# A minibinder against a phage Gp13 family protein

The target was a phage Gp13 family protein from Anaerovibrio, possibly a single domain of it.

Target sequence: MEQACKYSIVPIWANSDWFIENLVENMRQQDIDEMDKLGVKDRYKEVKESVMASDEAFAAYDSTGKVIVIYGVIDKEPGGQIWCLGSNIFNDYKKSFVCCCMEILKRWRRRYKVLWNFVSKENTLSIRWLRTYGAKFDKGYMVGSNEFWKFTIGGENNV

Starting 64-residue binder: MIEKVKTVREAKKWVNENPEYGSELLQVFYEESQRMGDTGSWESFMKVFRKVIRIMARKIRARQ

The target's site included a strand from Ser8 to Pro11, a loop bearing Trp13 and Asn15, strand residues from Asp55 to Tyr61, and a helix carrying Arg107 and Arg111. Every structure and binding outcome here was computed, and none was measured. Each variant was built on the current lead, initially the starting binder, and compared with it.

## Facing the target's first strand

Changing binder Ser23 to Glu and Phe45 to Arg was predicted to make the binder stick less tightly. Ser23's hydrogen bond to target Asn15 disappeared. Phe45, in helix 3, had rested against target Ile9, Val10, Pro11 and Phe58, whereas Arg kept only Ile9, probably a poor trade on a nonpolar patch.

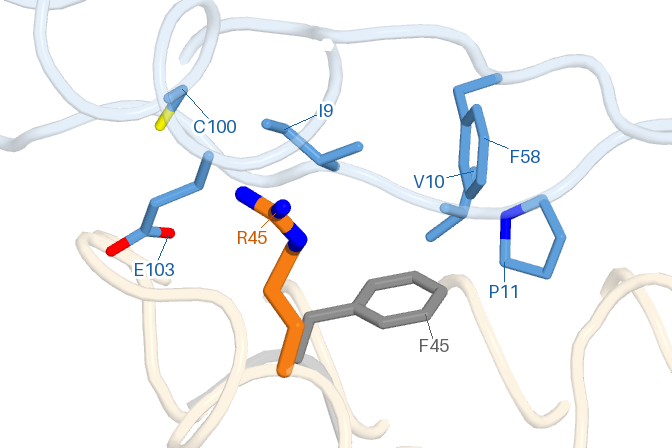
Binder Phe45 to Arg near target Ile9, Val10, Pro11 and Phe58, with the old side chain gray, the new one orange and target residues blue. The close-ups each come from a single predicted structure, whose polar contacts are dashed; the text goes by what most predictions agree on, which may be fewer bonds.

With Ser23 to Leu and Thr39 to Lys, the modelled binder held the target far less firmly. Leu could not hydrogen-bond to target Asn15, and Lys lost Thr39's light touch on target Tyr7, Ser8 and Ile9. Binder Arg9 also lost its salt bridge to target Glu56.

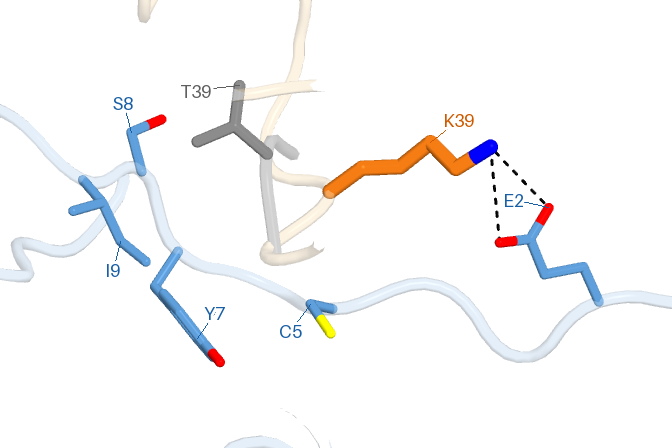
Binder Thr39 to Lys near target Tyr7, Ser8 and Ile9.

## Helix 1 and the binder's loops

The predicted effect of Val8 to Trp with Gly40 to Val was a large reduction in binding, and no reliable complex emerged. Val8 had nestled against target Glu56 and Phe58, while Gly40 grazed target Tyr7, Cys100 and Glu103. Either larger side chain may have lacked room.

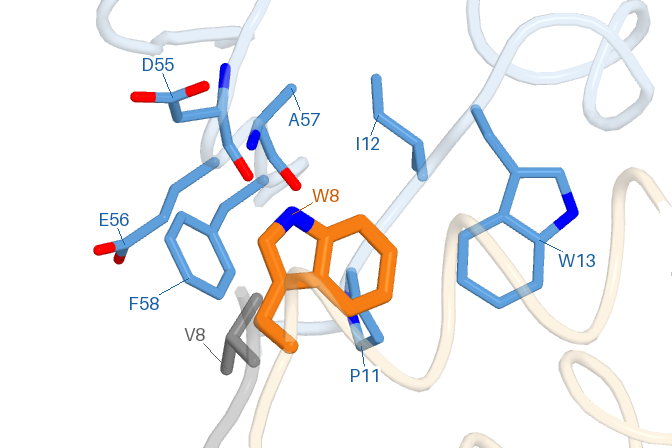
Binder Val8 to Trp near target Pro11, Glu56 and Phe58.

The variant with Ala11 to Val and Ser23 to Thr was expected to bind far less tightly, and its placement was uncertain. Ala11 had touched target Trp13, and Ser23 had bonded to target Asn15. Both replacements branch at the beta carbon, which helices tend to disfavor.

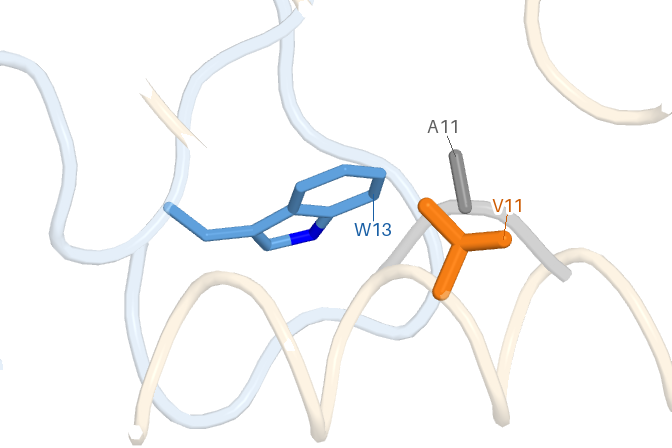
Binder Ala11 to Val beside target Trp13.

Together, Lys4 to Glu and Met36 to Phe helped predicted binding, and this variant became the current lead. Neither position made lasting target contact before or after, so the cause was unclear. Elsewhere, binder Ser33 gained a hydrogen bond to target Ser8, and binder Gln34 to the backbone of target Ser63.

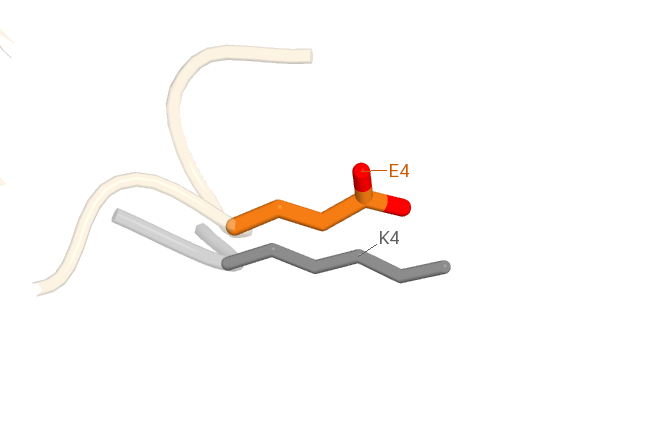
Binder Lys4 to Glu, with no target residue close enough to draw.

For Arg9 to Lys with Lys12 to Gln, the computed binding outlook was strongly negative. Lys9 kept the salt bridge to target Asp55 but stopped packing against target Glu56 and Arg111. Lys12 had hydrogen-bonded to the backbone of target Met52 and Ser54; Gln reached Val51 and Ser54 and touched Trp13. Losing a positive charge beside those backbone carbonyls may have mattered.

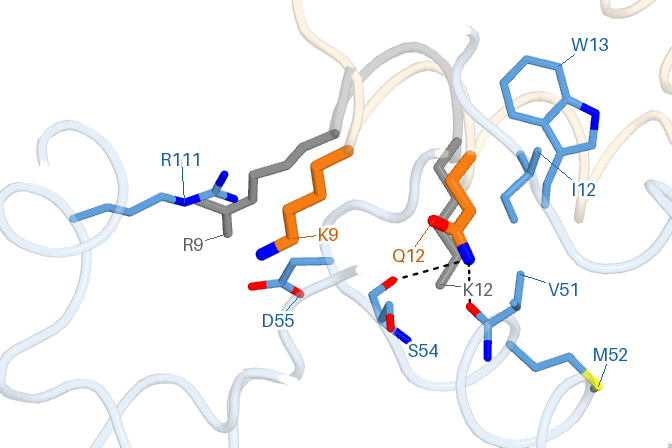
Binder Arg9 to Lys and Lys12 to Gln near target Val51, Met52, Ser54, Asp55 and Arg111.

## Helix 3 and its surroundings

Glu43 to Asp with Phe45 to His made the modelled binder stick less tightly. Position 43 had no stable target contact either way. His hydrogen-bonded to target Ile9's backbone and retained Phe45's other partners except Val10, suggesting that this patch preferred a less polar ring.

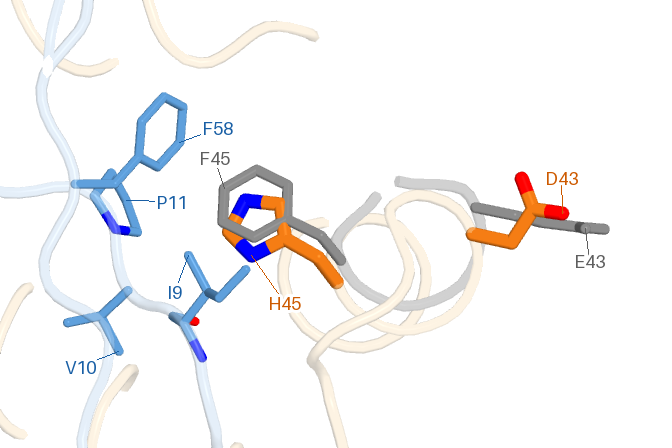
Binder Glu43 to Asp and Phe45 to His, with target Ile9, Val10, Pro11 and Phe58.

With Lys12 to Ala and Trp42 to Phe, the predicted hold was far weaker, and no dependable pose was found. Ala could not supply Lys12's hydrogen bonds. Trp42 had lain against target Phe58 and Arg107, and the smaller Phe might have covered them less well.

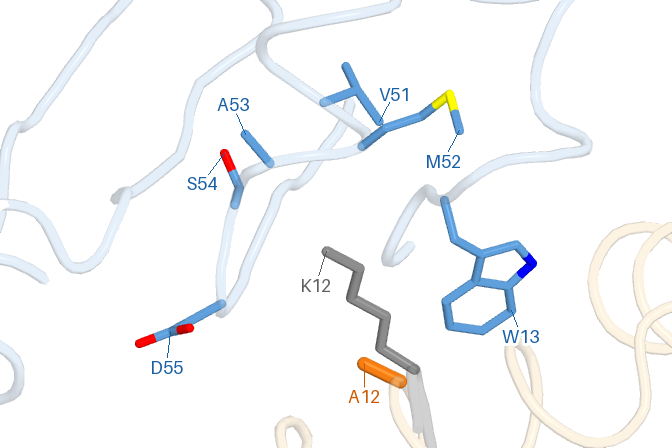
Binder Lys12 to Ala, laid onto the earlier design's pose, near target Val51, Met52 and Ser54.

## Around target Trp13 and the first strand

The computed effect of Ala11 to Leu with Asp38 to Pro was an improvement, and this variant became the current lead. Leu, like Ala, packed against target Trp13, but offered more nonpolar surface. Asp38 had brushed target Tyr7; Pro brushed Cys5 through Ser8. Binder Thr39 gained backbone hydrogen bonds to target Tyr7 and Ser8, perhaps because proline stiffened the loop, although the recently gained Ser33 and Gln34 bonds vanished.

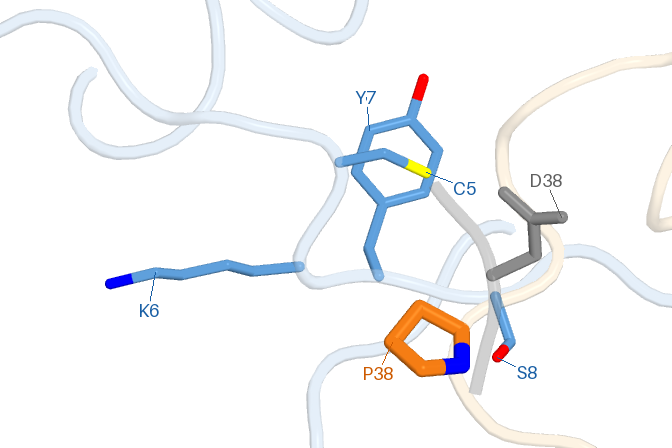
Binder Asp38 to Pro near target Cys5, Lys6, Tyr7 and Ser8.

The variant with Leu11 to Ile and Val15 to Glu was expected to bind far less tightly, and it had no trustworthy placement. Both original residues had packed against target Trp13. Ile repeated the beta branching of the earlier Val11, while Glu put a charge where a nonpolar contact had been.

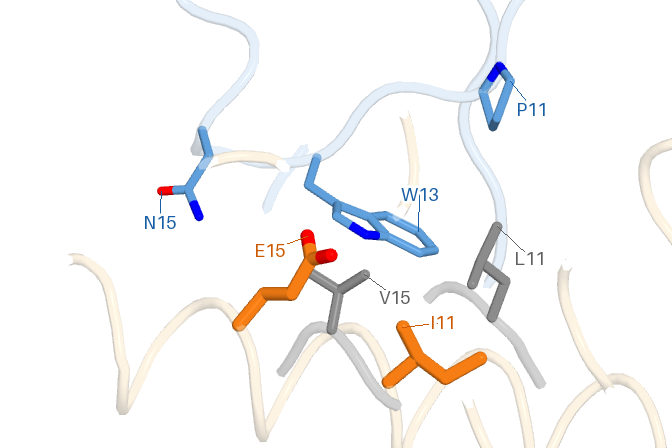
Binder Leu11 to Ile and Val15 to Glu near target Pro11, Trp13 and Asn15.

Arg9 to Ala with Phe45 to Glu hurt predicted binding greatly. Ala gave up the salt bridge to target Asp55. Glu kept target Ile9 but lost Pro11 and Phe58, again suggesting that charge did not suit this patch.

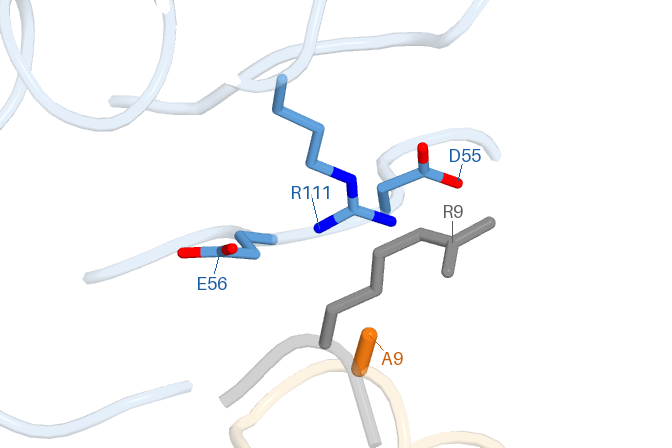
Binder Arg9 to Ala near target Asp55, Glu56 and Arg111.

## Helix 2 and neighboring positions

For Val15 to Leu with Leu26 to Lys, the modelled outlook was strongly negative. Leu15 still met target Trp13. Leu26 had packed against target Val10, Ser16 and Phe19, whereas Lys only hydrogen-bonded to target Asn15's backbone, probably too little to replace that packing.

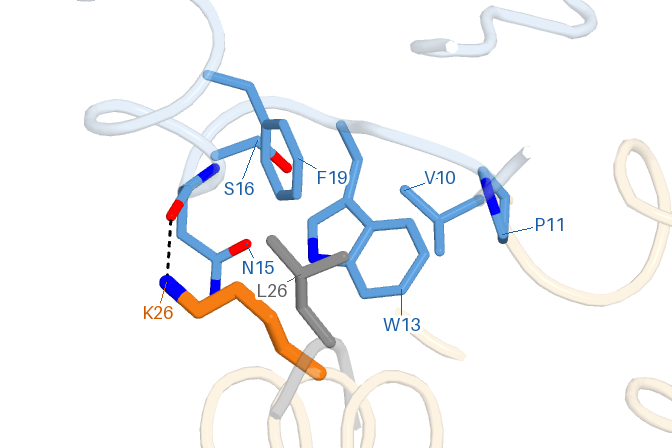
Binder Leu26 to Lys near target Val10, Asn15, Ser16 and Phe19.

Leu11 to Lys with Leu26 to Ile was predicted to make the binder stick far less tightly, and left its position unresolved. Lys introduced charge where Leu11 had met target Trp13. Ile kept position 26 nonpolar, but its branching may have fitted target Val10 and Phe19 poorly.

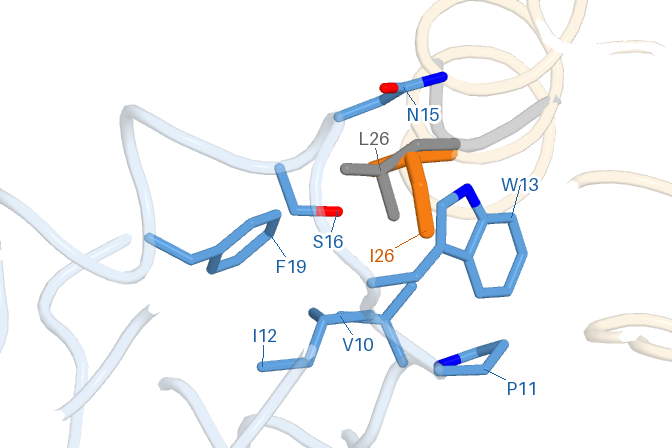
Binder Leu26 to Ile near target Val10, Ser16 and Phe19.

With Leu25 to Met and Phe29 to Met, the modelled binder held the target less firmly. Met25 still contacted target Trp13, and Met29 still contacted target Val10 and Pro11. Binder Lys12 lost its bond to target Val51's backbone. The contacts explained little, though flexible methionines may have packed less snugly.

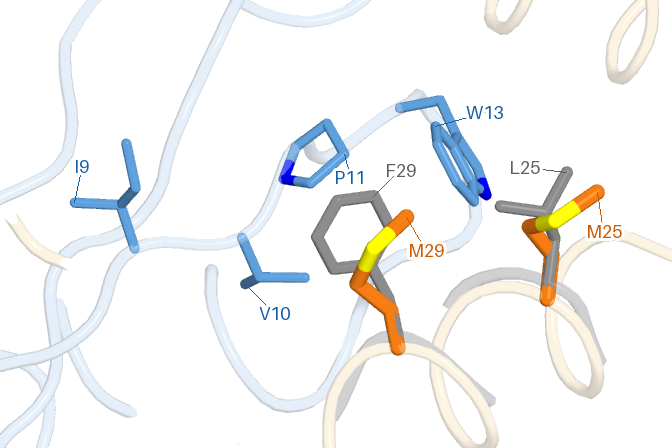
Binder Leu25 to Met and Phe29 to Met near target Val10, Pro11 and Trp13.

## Side chains facing target Trp13 and Phe58

The predicted effect of Lys12 to Arg with Val15 to Met was a large reduction in binding. Arg preserved the hydrogen bonds to the backbone of target Val51, Met52 and Ser54, but packed against Met52 instead of Trp13. Met15 kept touching target Trp13, yet binder Leu11 and Gly22 lost it, perhaps displaced by the longer side chains.

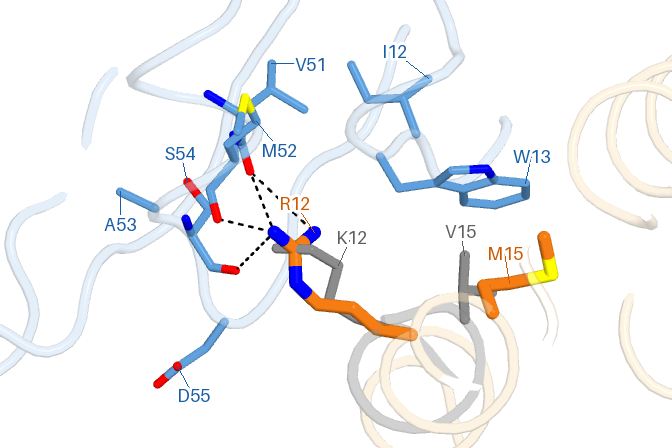
Binder Lys12 to Arg and Val15 to Met near target Trp13, Val51, Met52 and Ser54.

The variant with Val15 to Ile and Phe45 to Tyr was expected to bind far less tightly. Ile still met target Trp13, and Tyr still met target Ile9, Pro11 and Phe58. However, binder Leu11 and Lys12 no longer packed against target Trp13, suggesting that even small additions disturbed the fit.

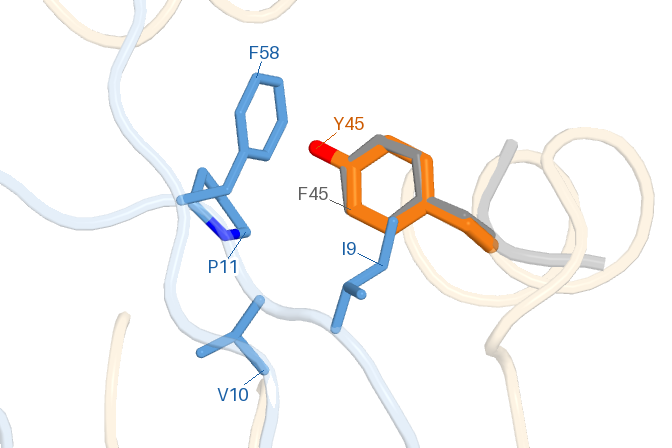
Binder Phe45 to Tyr near target Ile9, Val10, Pro11 and Phe58.

## The whole interface

The best design carried Lys4 to Glu, Ala11 to Leu, Met36 to Phe and Asp38 to Pro. It was predicted to bind far better than the starting binder, with a confidently modelled interface.

Final sequence: MIEEVKTVRELKKWVNENPEYGSELLQVFYEESQRFGPTGSWESFMKVFRKVIRIMARKIRARQ

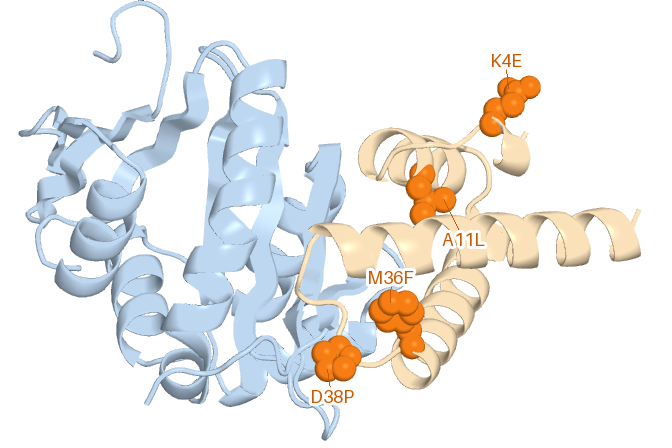
The final complex, with the target pale blue, the binder pale orange and side chains differing from the start as orange spheres.

Because changes came in pairs, each individual preference remains an inference. The predictions favored nonpolar packing around target Trp13, supplied by binder Leu11, Val15 and Leu25. They also favored binder Leu26 against target Val10 and Phe19, and Phe29 against target Val10 and Pro11. Target Phe58 was best served by the binder's compact Val8 and aromatic Trp42 and Phe45.

The favored polar contacts were binder Arg9 pairing with target Asp55, Lys12 reaching the backbone of target Val51, Met52 and Ser54, and the binder's Thr39 and Gly40 hydrogen-bonding along target Tyr7 to Ile9.

The predictions argued against charge at binder positions 11, 15, 26 and 45, beta branching at 11, and extra bulk at 8, 15 and 40. Keeping Ser23 and Phe45 was also favored, since every variant that replaced either fared worse.